The target is a DUF302 domain-containing protein from Fusibacter.

Target sequence: MNVNYKIQSHKSFEDTIEDLVESLKEQQFGVLWTFDLKGKLVEKGLDYDRQYTILEVCNPKQALDVLNTNHEAGFFLPCKIIVYEDHGDIYVGMPRPTSLIGLLGDSALISAAETVESSLKTAILKSCEVFNEKDLKHQ

Starting nanobody sequence: EVQLVESGGGQVETGGSLRLSCQASGSTFSDIDNAWFRQRPGKEREFVATIDGDTGIITYGSSVKGRFTISRDNAKSTVYLQMNSLKPEDTAVYYCYALENNRQSWGQGTQVTVSS

Here is the predicted structure of the unmutated complex.
Amino acid sequence: MNVNYKIQSHKSFEDTIEDLVESLKEQQFGVLWTFDLKGKLVEKGLDYDRQYTILEVCNPKQALDVLNTNHEAGFFLPCKIIVYEDHGDIYVGMPRPTSLIGLLGDSALISAAETVESSLKTAILKSCEVFNEKDLKHQ
Amino acid sequence: EVQLVESGGGQVETGGSLRLSCQASGSTFSDIDNAWFRQRPGKEREFVATIDGDTGIITYGSSVKGRFTISRDNAKSTVYLQMNSLKPEDTAVYYCYALENNRQSWGQGTQVTVSS
């Protein structure tokens, strides 16, 4: 089974998420849902002491194209990105769209998945490695 | 672990061209994502270009699109940045970046200076 894409961010947890949302927007991906998993676990009385947020993101035109090709592509929509802390380090990762589409065995979806994956890799890379002026002020 | 060495930097006049090279070693080159970043004097590092190791899909930063070209030669384990129509604002240290198996590697950087 093919694996995830994950890189370390050298920014704070909050700046990483803020810049991820902006870099996704530059790639024509909107954030449909943001889920504070740490906050939910703590709300349920569970002991979890690391930041962990899940984002569900979508490019509507690309989503329409894959659904028109194979309606079961919806099993993997919207795309999921995680941002989490581990031992003081911040990571951004996702299951690779090409890996997920491979589970359907539909070769007609491969090119679309590759395009989505490249866009999301670019957004994640920029969110982790490119600093803007507000990132510096929040350090 | 991938090791990266940049070369090809130097001084050039406005409107000129340079070609940067980044030699990779210590891994199989064909599945590595590559990128170029730069750090201008007094600024933070900024994104220049990326090339996907699996698909070859390329993305450029808005300030260099149309002027710079990223490319790869897998047989030489080398990634290139062709920089045309250079401007003084392109003066920076240029860094090669690689990602293999979710592990990041950076080169030492090469200086590009564009005089007016």
């Amino acid at each position: 089974m093919n694996v995830n894409y994950k890189i370390q961010s050298h920014k704070s947890f909050e700046d990483t998420i803020e810049d991820l949302v902006e870099s996704l927007k530059e790639q024509q991906f909107g954030v449909l849902w943001t889920f504070d998993l740490k906050g939910k676990l703590v709300e349920k009385g569970l002991d979890y002491d690391r930041q962990y947020t899940i984002l569900e993101v979508c490019n509507p035109k690309q989503a329409l194209d894959v659904l028109n090709t194979n309606h079961e592509a919806g099993f993997f929509l919207p795309c999921k990105i995680i941002v989490y802390e581990d031992h003081g380090d911040i990571y951004v990762g996702m299951p690779r769209p090409t890996s997920l589409i491979g589970l359907l065995g539909d070769s007609a979806l491969i090119s679309a998945a590759e395009t989505v994956e490249s866009s999301l890799k670019t957004a994640i890379l920029k969110s982790c490695e490119v600093f803007n002026e507000k990132d510096l002020k929040h350090q | 672990e991938v090791q990266l060495v940049e070369s090809g930097g130097g001084q050039v006049e406005t409107g000129g061209s340079l070609r940067l090279s980044c030699q990779a070693s210590g891994s199989t080159f064909s599945d590595i994502d590559n990128a170029w970043f730069r750090q201008r004097p007094g600024k933070e590092r900024e994104f220049v270009a990326t090339i996907d190791g699996d698909t070859g899909i390329i993305t450029y930063g808005s300030s260099v699109k149309g002027r710079f070209t990223i490319s790869r030669d897998n047989a030489k384990s080398t990634v290139y940045l062709q920089m045309n129509s250079l401007k003084p604002e392109d003066t920076a240290v240029y860094y090669c970046y690689a990602l293999e198996n979710n592990r990041q590697s950076w080169g030492q950087g090469t200086q590009v200076t564009v005089s007016s």

Every structure and binding outcome here is a computed prediction, and nothing has been measured.

The first mutant is A35R, with residues numbered sequentially along each chain. Binder A35, in CDR1, only grazes target L125. With A35R applied, predicted binding is greatly reduced, and the starting design remains the parent sequence. The mutant cannot be placed reliably on the target, perhaps because a long, charged side chain does not fit beside the leucine.

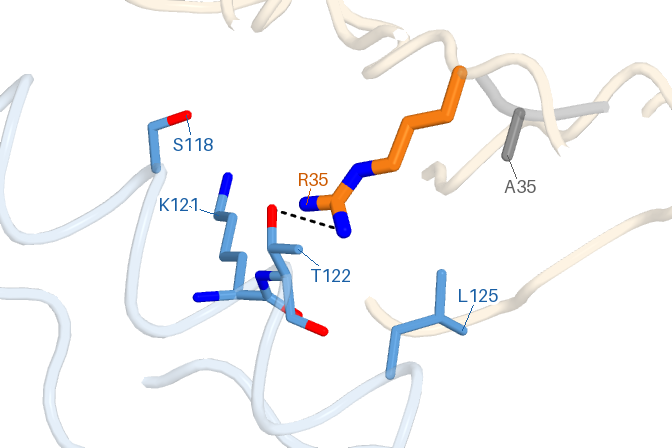
A35R near target S118, K121, T122 and L125, with the old side chain gray, the new one orange and target residues blue. Here and below, any dashes link polar atoms that lie close in one sampled model; the description keeps to bonds found in a majority of the models.

D33G/D52T replaces two binder aspartates that form salt bridges with target K121, although D52 also lies near the like charge of target E117. Owing to this pair, the modelled complex weakens sharply, and the parent stays. No trustworthy binding mode emerges. Leaving K121 without either partner is a plausible cause.

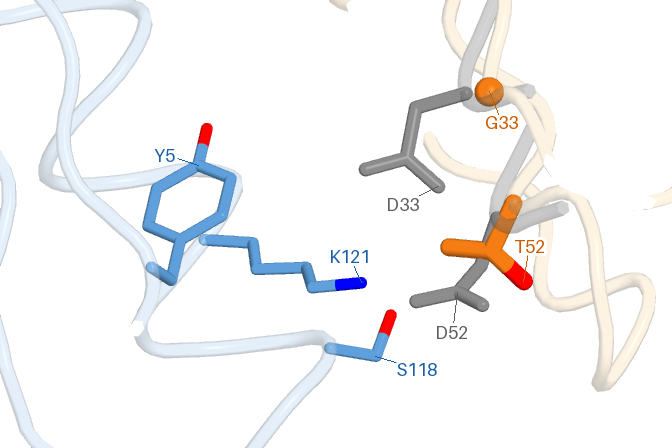
D33G/D52T laid onto the parent's pose, with target Y5, S118 and K121.

T55Y/I57V alters CDR2, where T55 rests against target E114 and I57 against E114 and S118. Compared with the parent sequence, its predicted binding is far worse, so it is dropped. Y55 hydrogen-bonds to target T98 and E117, while V57 keeps only S118. Farther away, binder R45 loses its salt bridge to target E129. The new hydrogen bonds apparently fail to repay these losses.

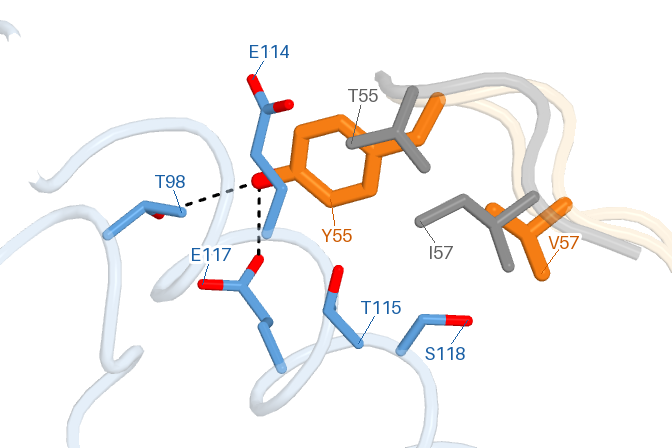
T55Y/I57V with target T98, E114, E117 and S118.

D54R reverses a CDR2 charge that pairs with target R96 but sits close to target E117. The substitution is predicted to be affinity-enhancing, and this mutant becomes the parent sequence. R54 forms salt bridges with target E114 and E117, which probably outweigh its repulsion from R96.

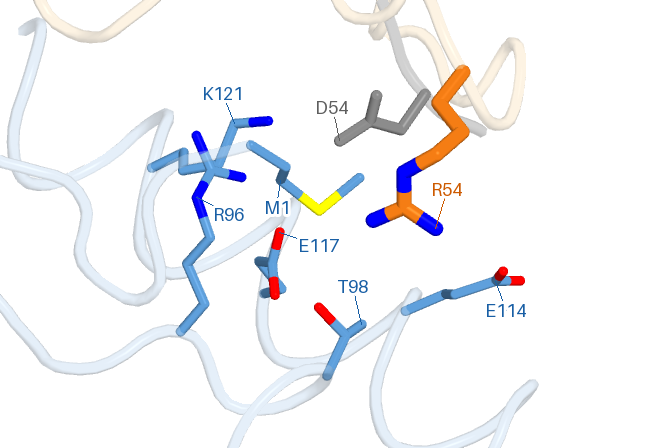
D54R with target R96, T98, E114 and E117.

D52S/T59I changes one partner of target K121 and a CDR2 threonine lying against target T122. Relative to the parent, the pair seems to disfavor complex formation in the model and is not kept. I59 reaches target S118 as well as T122, but S52 makes no lasting contact, and binder R45 loses its bridge to E129. The lost charge pairs may matter more than the added packing.

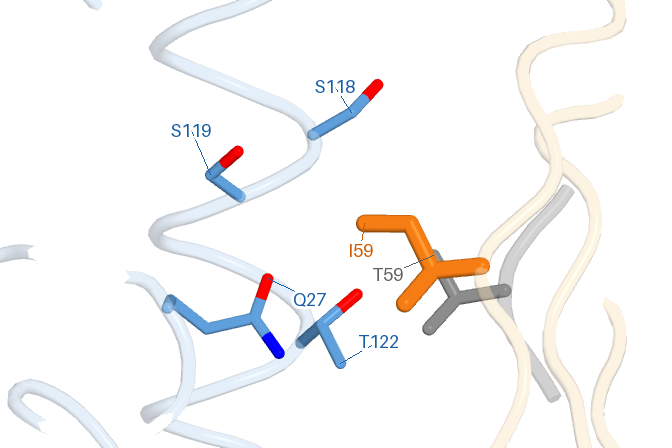
T59I with target Q27, S118, S119 and T122.

R54N/Q104I replaces the arginine bridging target E114 and E117, along with a CDR3 glutamine that lies against target I7 in this parent. The computed call is that binding is far down, so the parent stands. I104 touches target I7 and V130, but N54 only brushes its neighbors. Losing the arginine's contacts may be responsible, though neither substitution is tested alone.

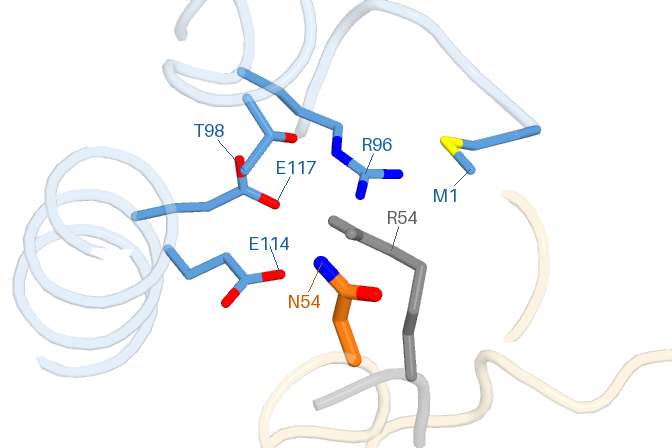
R54N with target R96, T98, E114 and E117.

T50S/I57L makes two conservative changes in CDR2. T50 lightly touches target T122 and L125, and I57 sits against E114 and S118. With both applied, binding is expected to be much reduced, and neither is retained. Local contacts change little, yet binder E44 leaves target F131 and L136, and R45 loses its salt bridge. Small changes of shape may shift how the whole nanobody sits.

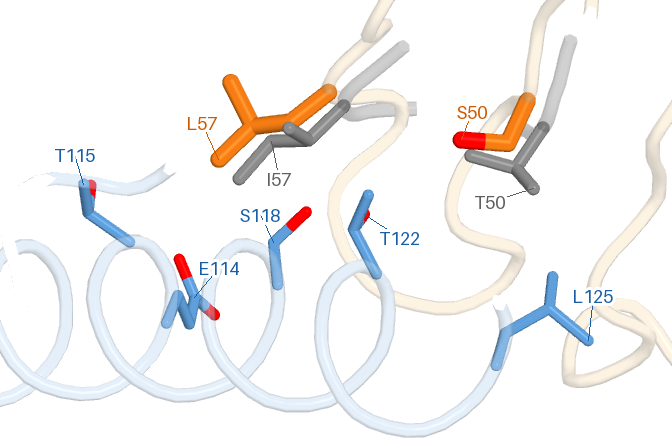
T50S/I57L with target E114, S118, T122 and L125.

T55G/N101D changes the threonine against target E114 and a CDR3 asparagine whose backbone hydrogen-bonds to target N2. The predicted complex weakens as a result, and the parent is unchanged. Both new residues make only faint contact, and binder R54 loses its bridge to target E117. Glycine may loosen CDR2, but its effect is not isolated.

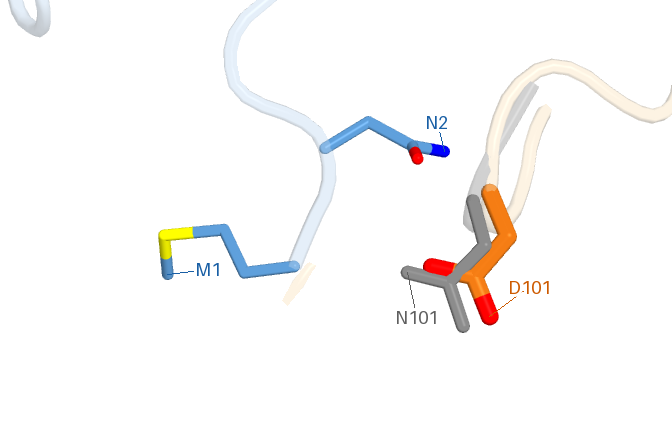
N101D with target M1 and N2.

T28P changes a CDR1 residue with no persistent target contact. Set against the parent, its modelled binding is judged worse, and it is discarded. P28 makes no lasting contact either, while binder E44 loses target L136 and R45 its salt bridge. Local contacts do not explain this, although proline could reshape the loop.

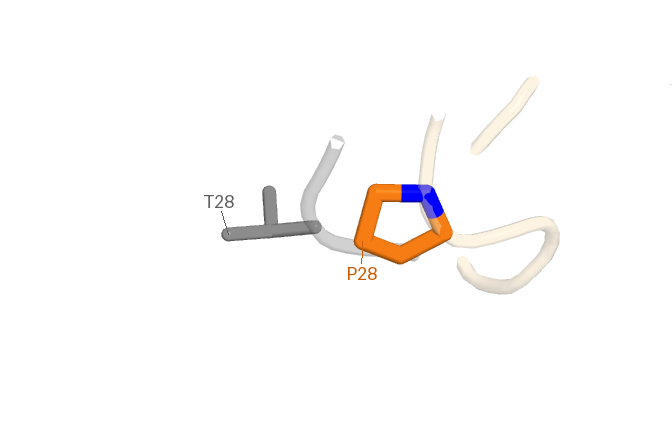
T28P, with no target residue near enough to draw.

A35E/Y97D puts acids at two binder positions facing target L125, which A35 grazes and Y97 packs against. The prediction is strongly affinity-reducing, so the parent stays. No dependable bound structure results. As with A35R, charge beside this leucine is probably costly, and here the aromatic ring is lost too.

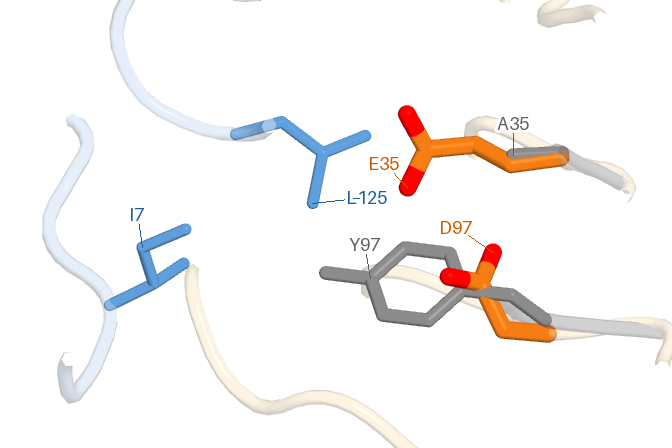
A35E/Y97D laid onto the parent's pose, with target I7 and L125.

L99N/N101D alters CDR3, where L99 lies against target Y5 and I7 and the N101 backbone bonds to target N2. Relative to the parent, the pair is predicted to favor complex formation, and both substitutions are carried forward. N99 only skims Y5 and I7, while D101 hydrogen-bonds to the backbone and side chain of N2. Those bonds may help, but N101D also appeared in a losing mutant, so it cannot take the credit alone.

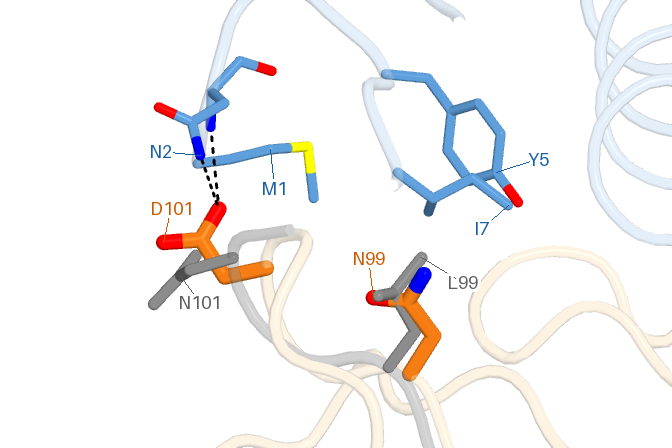
L99N/N101D with target M1, N2, Y5 and I7.

T55S/Q104E changes the binder residues resting on target E114 and I7, respectively. Here the call is that predicted binding is up, making this the parent sequence. S55 and E104 preserve those contacts, but E104 sits near the like charge of target E129, and binder R54 loses its bridge to E117. The contacts do not account for the gain.

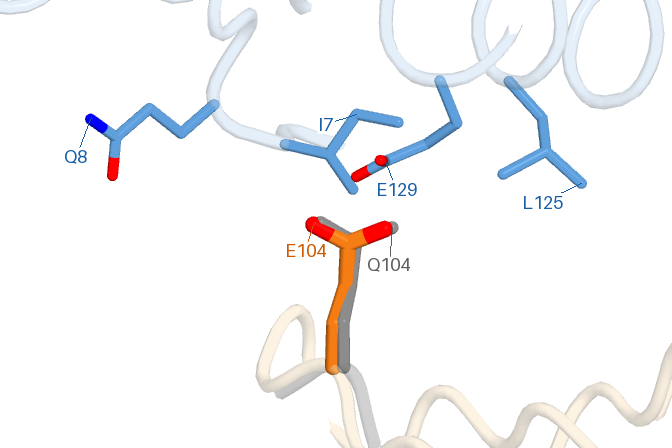
Q104E with target I7, Q8, L125 and E129.

R54W/S55K enlarges two CDR2 residues. In this parent, R54 lies against target R96 and T98 and hydrogen-bonds to T98, while S55 touches E114. With the pair applied, computed binding is reduced, and the parent is kept. W54 contacts T98 and E114 without the hydrogen bond, and K55 meets E114 without forming a salt bridge. The lost bond or the added bulk could be responsible.

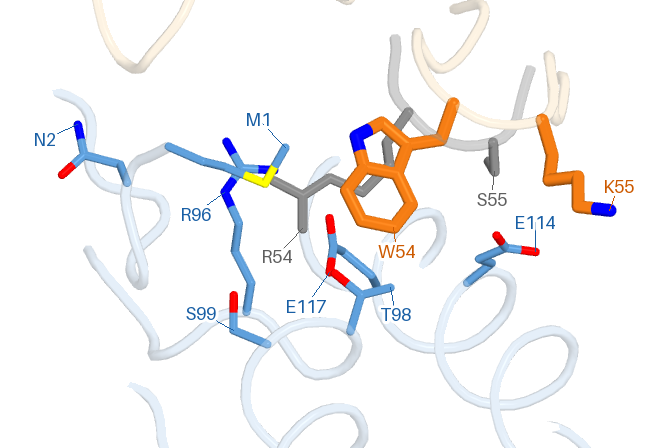
R54W/S55K with target R96, T98, E114 and E117.

D101M replaces a binder aspartate that now only brushes target M1 and N2. The modelled complex holds about as well as before, and the parent keeps D101. M101 packs against N2, suggesting that this position accepts quite different chemistries.

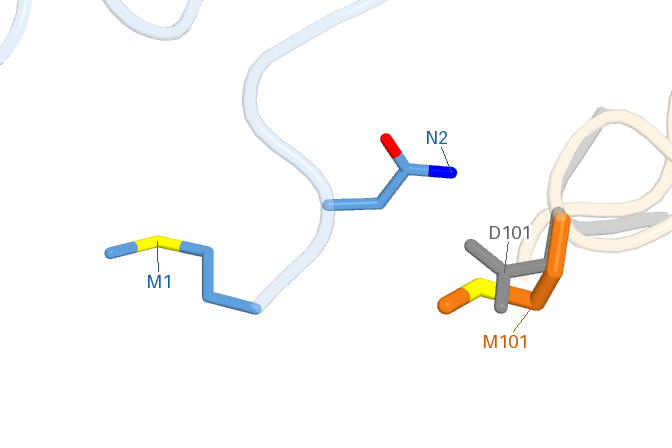
D101M with target M1 and N2.

S55E changes the binder serine lying against target E114. Compared with the parent, its predicted binding is worse, and it is set aside. E55 keeps the contact but brings two negative charges together, and binder D52 loses its salt bridge to target K121. Repulsion from E114 is the likely cause.

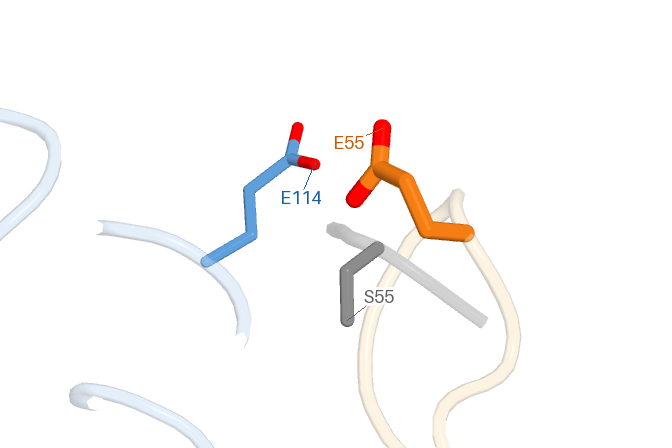
S55E with target E114.

The best design carries D54R/T55S/L99N/N101D/Q104E. It is predicted to bind far better than the start, with a confidently modelled interface.

Final sequence: EVQLVESGGGQVETGGSLRLSCQASGSTFSDIDNAWFRQRPGKEREFVATIDGRSGIITYGSSVKGRFTISRDNAKSTVYLQMNSLKPEDTAVYYCYANEDNRESWGQGTQVTVSS

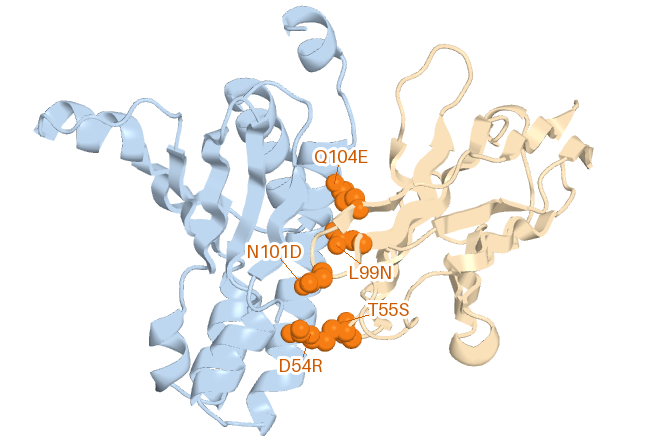
The whole final complex, with the target pale blue, the binder pale orange and side chains that differ from the start as orange spheres.

The predictions favor a binder that covers the target's L125 to V130 stretch with aromatic side chains, here F37, F47, Y97 and W106, and keeps position 35 small and uncharged. Beside them, binder R45 pairs with target E129 and binder E44 rests on F131 and L136, contacts that several weaker mutants lose. Binder N102 hydrogen-bonds to the target backbone at N4 and K6. Of these binder positions only 35 and 97 are varied, so the case for the others rests on the modelled structures.

Target K121 appears to want acidic partners at binder 33 and 52. The predictions also favor arginine at 54, a small neutral polar residue at 55, and isoleucine retained at 57. N99 with D101, and E104 with S55, are supported as pairs, and 101 also tolerates methionine. They argue against charge at 35, stripping K121 of its partners, an acid at 55 and proline at 28, and they suggest caution with even conservative substitutions at 50 and 57.